The target, toxin CcdB from Comamonadaceae: MGRYDVYQNPEKSEHRHTPFVLDIQNDHLEAVETRLVIPLRDARSHGMRLERVHPSFRIQEREVVLDTPTMATFPRSWLRSPIASLRGEQHQIQDALDALFGSY

The starting antibody Fv: VH: EVQLVQSGAEVKKPGESLKISCKGSGYTSFNYSIAWVRQMPGKGLEWMGMILMFLLMTRYSPSFQGQVTISADKSITTAYLQWSSLKASDTAMYYCARLQGFFHRIELYWGQGTLVTVSS VL: DIVMTQTPLSSPVTLGQPASISCRSSQSLLNLGGDESLSWLQQRPGQPPRLLIYKASNRFSGVPDRFSGSGAGTDFTLKISRVEAEDVGVYYCMQILVPPYTFGGGTKVEIK

The predicted pose of the binder on its target:
Amino acid sequence: MGRYDVYQNPEKSEHRHTPFVLDIQNDHLEAVETRLVIPLRDARSHGMRLERVHPSFRIQEREVVLDTPTMATFPRSWLRSPIASLRGEQHQIQDALDALFGSY
Amino acid sequence: EVQLVQSGAEVKKPGESLKISCKGSGYTSFNYSIAWVRQMPGKGLEWMGMILMFLLMTRYSPSFQGQVTISADKSITTAYLQWSSLKASDTAMYYCARLQGFFHRIELYWGQGTLVTVSS
Amino acid sequence: DIVMTQTPLSSPVTLGQPASISCRSSQSLLNLGGDESLSWLQQRPGQPPRLLIYKASNRFSGVPDRFSGSGAGTDFTLKISRVEAEDVGVYYCMQILVPPYTFGGGTKVEIK
Repeated sequence: MGRYDVYQNPEKSEHRHTPFVLDIQNDHLEAVETRLVIPLRDARSHGMRLERVHPSFRIQEREVVLDTPTMATFPRSWLRSPIASLRGEQHQIQDALDALFGSY
Repeated sequence: EVQLVQSGAEVKKPGESLKISCKGSGYTSFNYSIAWVRQMPGKGLEWMGMILMFLLMTRYSPSFQGQVTISADKSITTAYLQWSSLKASDTAMYYCARLQGFFHRIELYWGQGTLVTVSS
Repeated sequence: DIVMTQTPLSSPVTLGQPASISCRSSQSLLNLGGDESLSWLQQRPGQPPRLLIYKASNRFSGVPDRFSGSGAGTDFTLKISRVEAEDVGVYYCMQILVPPYTFGGGTKVEIK
């Protein structure tokens, strides 16, 4: 279980708007008891989207949008059963981070 | 409790270099950003840029891109703002601020400020 | 970049009377989580700024209930229901939707 794994959001009250979270933790930090995650928002959100900062993905049967500006840490114990992986989309995720922060 | 402690006031001459610091405490993770904010005498607040501490990724305001360098040392939870060659117009108060949010909540904590005076 | 326009520039207020500060953004501040990415800051004379309101309407810890925020999209308001002497200072709105983060020009609240 590692970087780019997708988990169901452990906060059930948020599932309508935020069904999943994406783990972006650097795998070299395996001793850390927390994981850095980005919310995956329901694509029907009326919130502001910026080109390349907020890429879209399909997770199982849902269309979702990566809310790249909103990062959080979760205890590692909250992230037990990944339901999907976005490793195949890692270039879009890295491009979103670069677009947000201007690093290249 | 989150605390941000900035380095002390500086008096400098044009052309000199300077590096000021913002040391944080009370953190349990590196999932936060440190922003630098300028306030010129008698003026409002200006966002200069930020560093995401976990990834060490930086973002600059266009007005400050190429004018300053933002960096960090994660081992001592310290962010830096740096000039290679100061100008008199760099005279200002400089604040660091920490932005941290768990989903749907964004907390914002401020340092005490560092006064930089650049004069002949 | 998101432009934040704040009015008035100065708000002289009789002690105990209300004050109202307007902030307008050049684009919507609604984030994908359904929250307004707008904060209000207070800067008392000689002090660093401090957070008053986050997500347009949520008071930060330790902020008195005479401060309230409202608004959505591009139009936001900070209200002080009864201005006290300790409320003198400059108030800023700040968008934190995406970098570069930006501030309003500030509103000076003072007792007349």

The site runs from the target's loop around M48, across strand residues L36 and A72 to F74, to a helix carrying L100 and F101. Antibody residues are marked HC (heavy chain) or LC (light chain) and numbered sequentially along each chain; unmarked residues are the target's. Every structure and binding outcome here is a computed prediction, with no assay behind it.

The first variant changes L to T at position 32 of the LC, in CDR-L1. The leucine sits among R41, G47, R49, H54, V65 and D67, with a backbone hydrogen bond to S45. What this does, basically, is sharply reduce predicted binding. No reliable pose emerges; threonine is probably too short and polar to fill that niche.

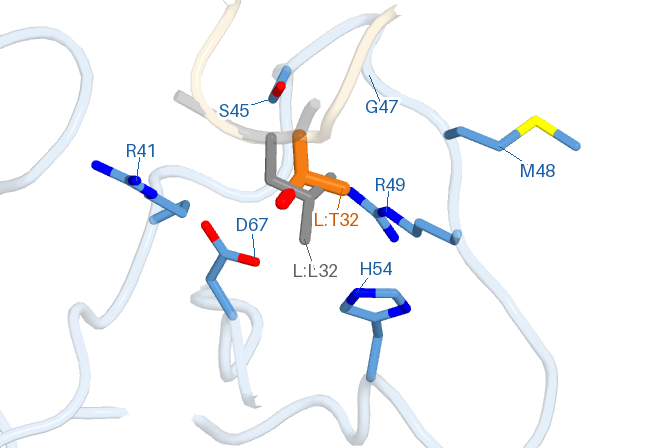
LC L to T at position 32, overlaid on the earlier pose, with the old side chain gray, the new one orange, and target residues including R41, H54 and D67 blue. Dashes in these pictures mark polar contacts in a single prediction; some don't hold up in repeat predictions, and the text doesn't count them.

In CDR-H3, F to H at position 103 of the HC replaces a ring lying against V21, P39, A72 and F74. In this binder, the mutation greatly reduces predicted binding. The complex is uncertain, but a smaller, more polar ring plausibly suits this hydrophobic patch poorly.

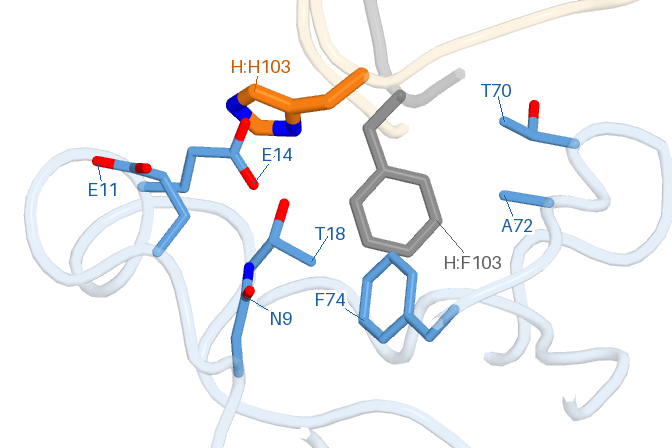
HC F to H at position 103, overlaid on the earlier pose near E14, A72 and F74.

Next is N to L at position 31 of the HC, in CDR-H1, where asparagine touches L36 and T73. The predicted interface is likely worse than that of the running best, still the starting design. Without a dependable pose, we can only suspect that the polar amide matters.

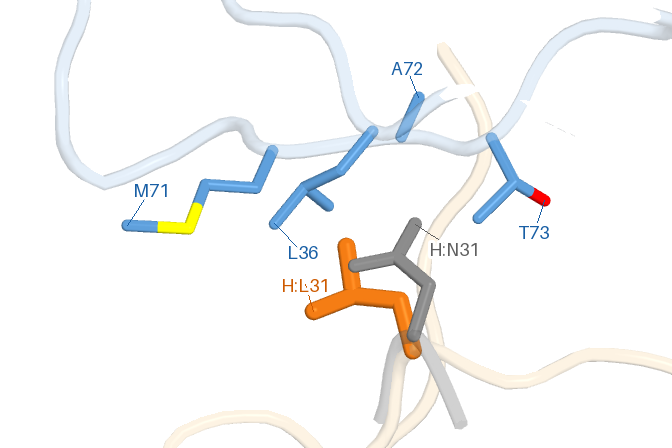
HC N to L at position 31, beside L36 and T73.

In CDR-L3, P to I at position 99 of the LC removes a proline resting on L100. It seems from the prediction that this variant binds far less strongly than the running best. Its placement is unresolved; proline may hold the loop in shape.

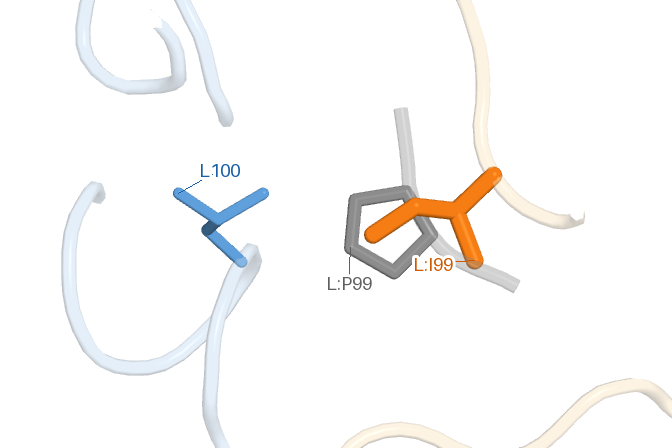
LC P to I at position 99, beside L100.

Two mutations come together: G to I at position 101 of the HC, and L to V at position 30 of the LC. The CDR-H3 glycine grazes M71 and A72, while the CDR-L1 leucine contacts H46 and G47 and shares a backbone hydrogen bond with M48. Predicted binding after the pair is improved, and both are carried forward.

HC I101 packs against M71 and A72 and bonds backbone to backbone with T73, while LC V30 keeps only the M48 bond. HC Q100 gains a hydrogen bond to T73, HC F103 picks up N9 and E14, and LC Q27 loses M48. Isoleucine may steady CDR-H3 along the target strand, though neither mutation can be credited alone.

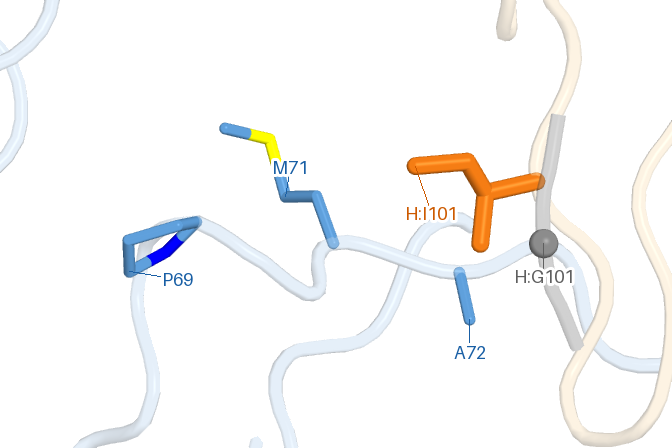
HC G to I at position 101, beside P69, M71 and A72.

Another pair, both in the HC, is T to E at position 58 and F to K at position 103. The CDR-H2 threonine brushes F101, and the phenylalanine now contacts N9, E14 and F74. In the modelled complex, this variant binds far less favorably than the running best. There is no trustworthy pose, and either new charge could be poorly tolerated beside an aromatic ring.

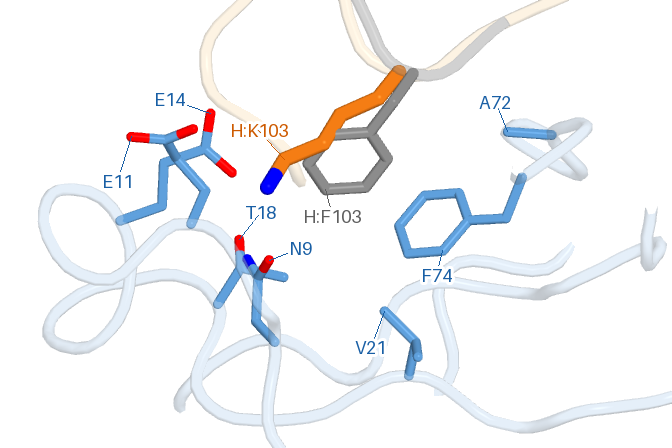
HC F to K at position 103, overlaid on the earlier pose near N9, E14 and F74.

G to E at position 33 of the LC adds a side chain where CDR-L1 skims H17, R41 and D67. What this does is cut predicted binding steeply. The pose is unsettled, but glutamate may crowd the site or disturb a turn that needs glycine.

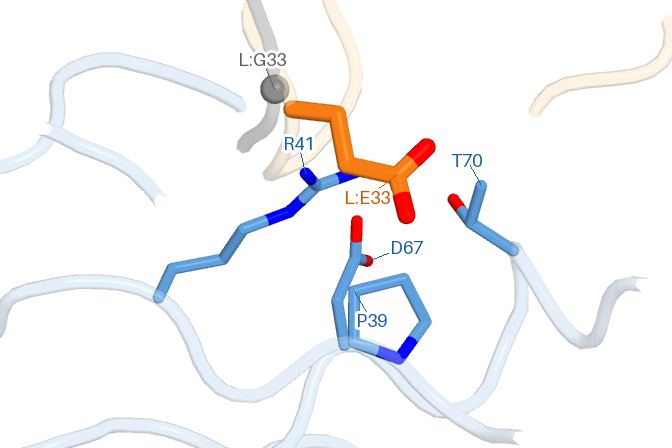
LC G to E at position 33, overlaid on the earlier pose near R41 and D67.

N to M at position 31 of the HC replaces an asparagine that now hydrogen-bonds to Q25 and T34 and touches L36. In this binder, the mutation greatly reduces expected binding. Methionine lies against Q25, L36 and T73 but makes neither hydrogen bond, which suggests that packing cannot substitute for them.

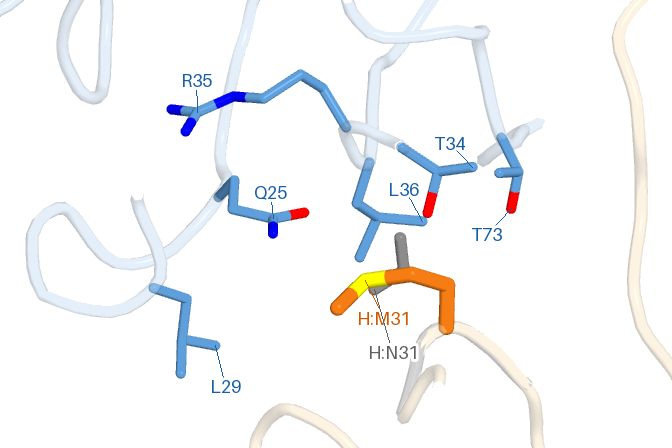
HC N to M at position 31, beside Q25, T34, L36 and T73.

G to Y at position 33 of the LC revisits the glycine's light contact with H17, R41 and D67. The computed interface is likely much worse than that of the running best. No clear pose results, and a bulky ring could face the same shortage of room or flexibility as glutamate.

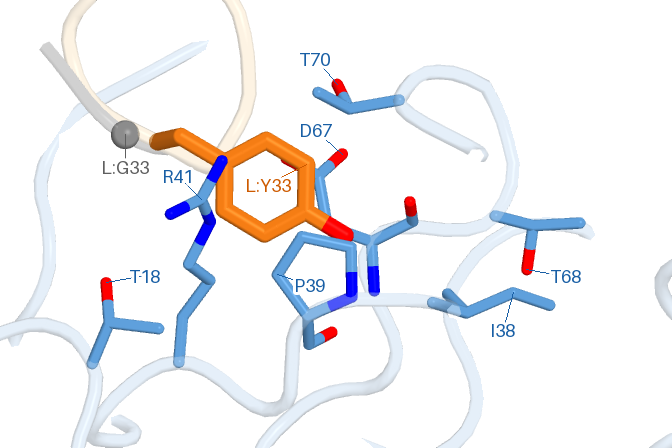
LC G to Y at position 33, overlaid on the earlier pose near P39, R41 and D67.

F to D at position 103 of the HC swaps the ring against N9, E14 and F74 for a short acid. This variant seems, as modelled, to bind much less strongly than the running best. Its contacts cannot be assigned, but aspartate presumably gives up aromatic packing and may repel E14.

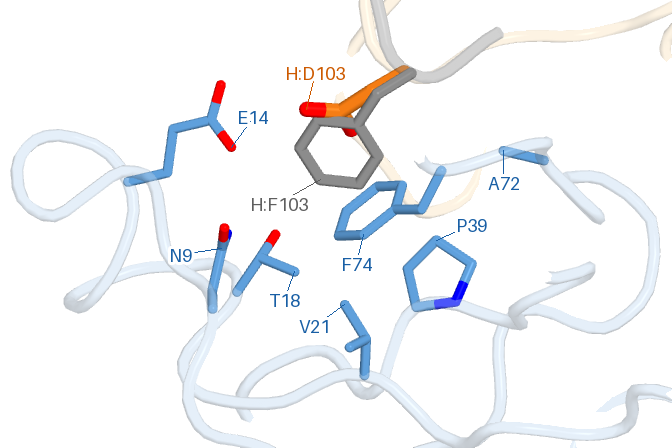
HC F to D at position 103, overlaid on the earlier pose near N9, E14 and F74.

T to M at position 28 of the HC alters a CDR-H1 residue that only just reaches V32. Predicted binding after this mutation is greatly reduced. Methionine makes the same marginal contact, so the contacts do not explain the result.

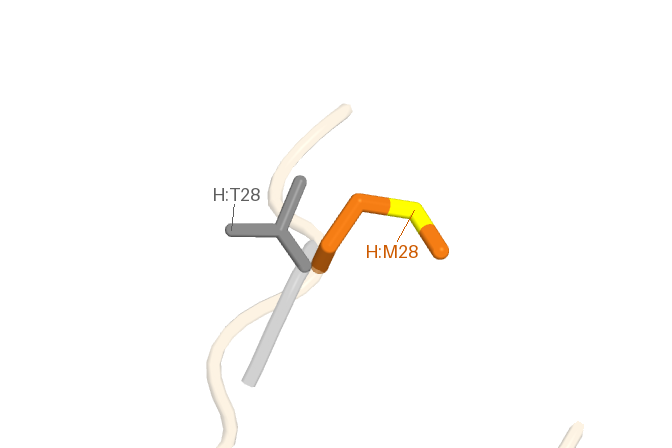
HC T to M at position 28, with no target residue near enough to draw.

N to F at position 31 of the HC puts a ring where the amide bonds to Q25 and T34 and meets L36. In the computed complex, this variant binds far less favorably than the running best. It has no reliable placement, but like leucine and methionine, phenylalanine cannot supply those bonds, which is the likely cost.

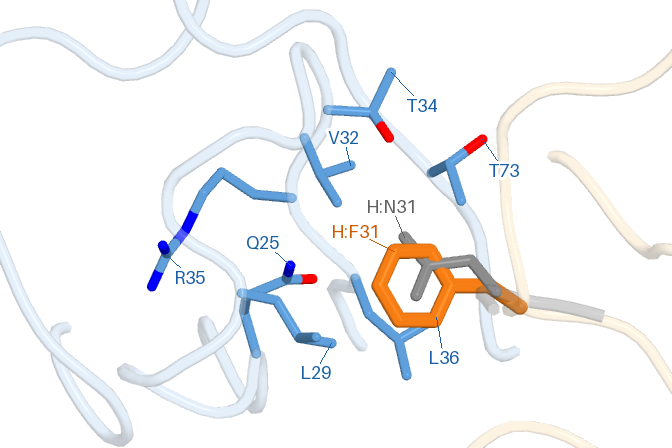
HC N to F at position 31, beside Q25, T34 and L36.

G to K at position 33 of the LC brings a positive charge to the glycine's spot near H17, R41 and D67. The effect, basically, is a large drop in predicted binding. Again the pose is uncertain. With an acid, a base and an aromatic faring alike, space or backbone geometry probably matters more than charge.

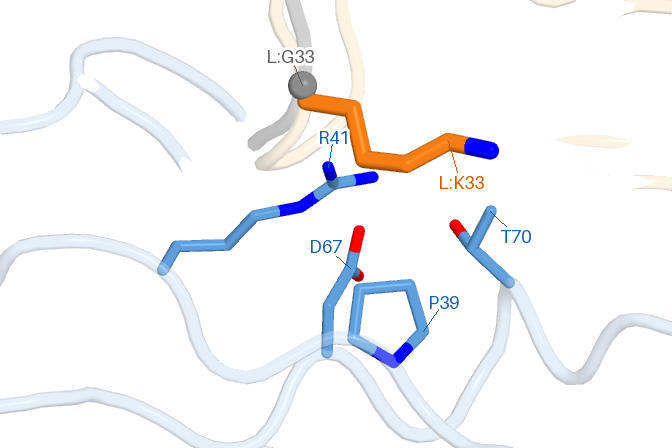
LC G to K at position 33, overlaid on the earlier pose near R41 and D67.

In CDR-H2, F to E at position 54 of the HC replaces a ring contacting I24, Q25, N26 and L36. In this binder, the mutation boosts predicted binding and joins the running best. Glutamate keeps the L36 contact and gains a hydrogen bond to Q25 and a backbone hydrogen bond with N26. This partly polar loop apparently suits a hydrogen-bonding partner.

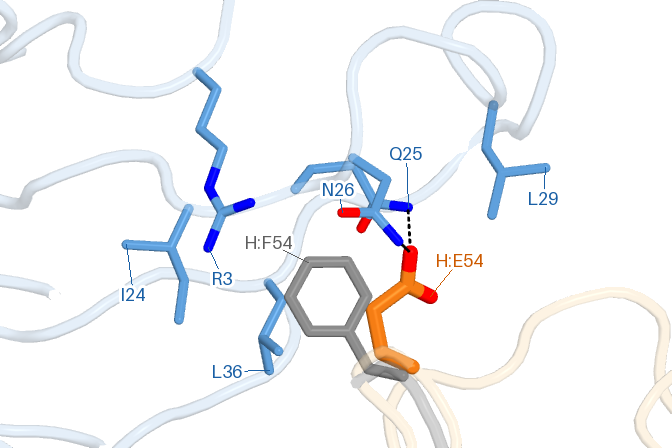
HC F to E at position 54, beside Q25, N26 and L36.

Two HC mutations follow: N to P at position 31 and F to W at position 103. The asparagine bonds to Q25 and T34, touches L36 and T73, and has a backbone hydrogen bond with T73. The phenylalanine meets N9, E11, E14, F74 and W78. The modelled interface is likely far worse than that of the running best.

Proline keeps the L36 and T73 interactions but loses the bonds to Q25 and T34. Tryptophan hydrogen-bonds to E14 and lies against T18, V21, P39, A72 and F74. Elsewhere, HC F30 gains a backbone hydrogen bond with T34, HC L55 reaches L36, and LC L32 stops packing against S45. The missing amide is a reasonable suspect, but the two effects cannot be separated.

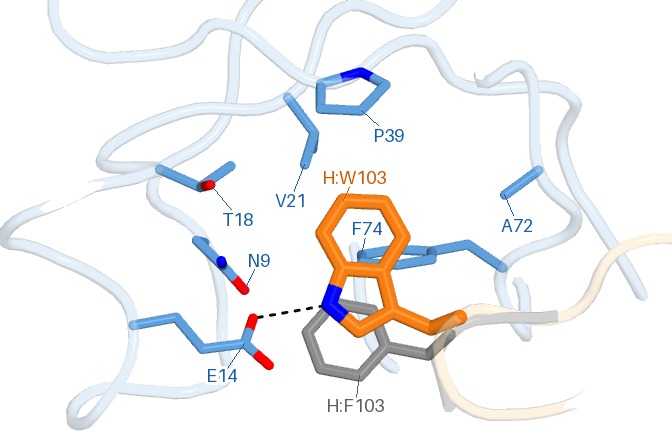
HC F to W at position 103, beside E14, P39 and F74.

V to I at position 98 of the LC lengthens a CDR-L3 side chain that rests on M48. It seems from the prediction that this variant binds more strongly than the running best, so it is kept. Isoleucine retains M48 and also reaches P69 and L100, probably filling a hydrophobic gap with its extra carbon.

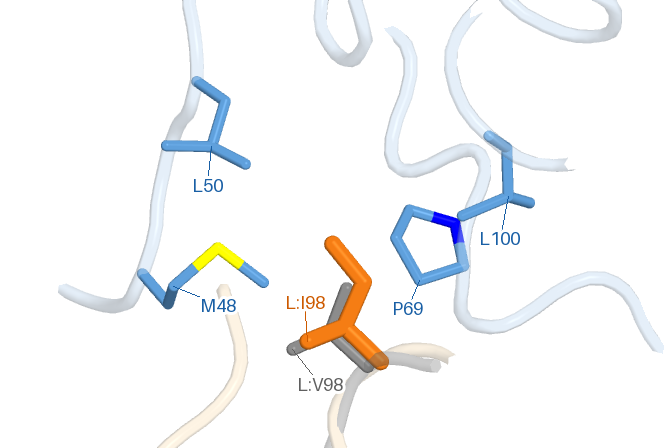
LC V to I at position 98, beside M48, P69 and L100.

That variant is the best overall, with predicted binding far above that of the start. Its HC carries G to I at position 101 and F to E at position 54, and its LC carries L to V at position 30 and V to I at position 98.

Its sequence: VH: EVQLVQSGAEVKKPGESLKISCKGSGYTSFNYSIAWVRQMPGKGLEWMGMILMELLMTRYSPSFQGQVTISADKSITTAYLQWSSLKASDTAMYYCARLQIFFHRIELYWGQGTLVTVSS VL: DIVMTQTPLSSPVTLGQPASISCRSSQSLVNLGGDESLSWLQQRPGQPPRLLIYKASNRFSGVPDRFSGSGAGTDFTLKISRVEAEDVGVYYCMQILIPPYTFGGGTKVEIK

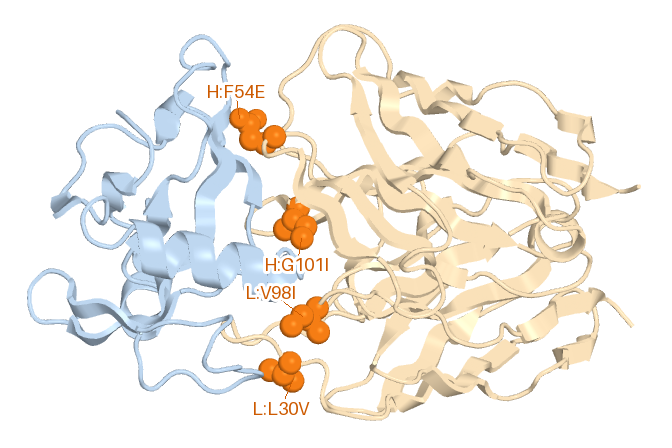
The final complex, with the target pale blue, the antibody pale orange, and side chains that differ from the start as orange spheres.

For this target, the predictions favor fitted hydrophobic side chains: phenylalanine at HC 103 against F74, leucine at LC 32 between R41 and H54, and isoleucine at LC 98 and proline at LC 99 over L100. HC M50, HC L52 and HC M57 cover F101, though none was varied. Isoleucine at HC 101 and valine at LC 30 are favored as a pair, with backbone bonds to T73 and M48. Around Q25 the preference turns polar, with asparagine at HC 31 and glutamate at HC 54.

The predictions argue against hydrophobic replacements at HC 31, polar or charged ones at HC 103, threonine at LC 32, isoleucine at LC 99, large side chains in place of LC G33 and, for unclear reasons, methionine at HC 28.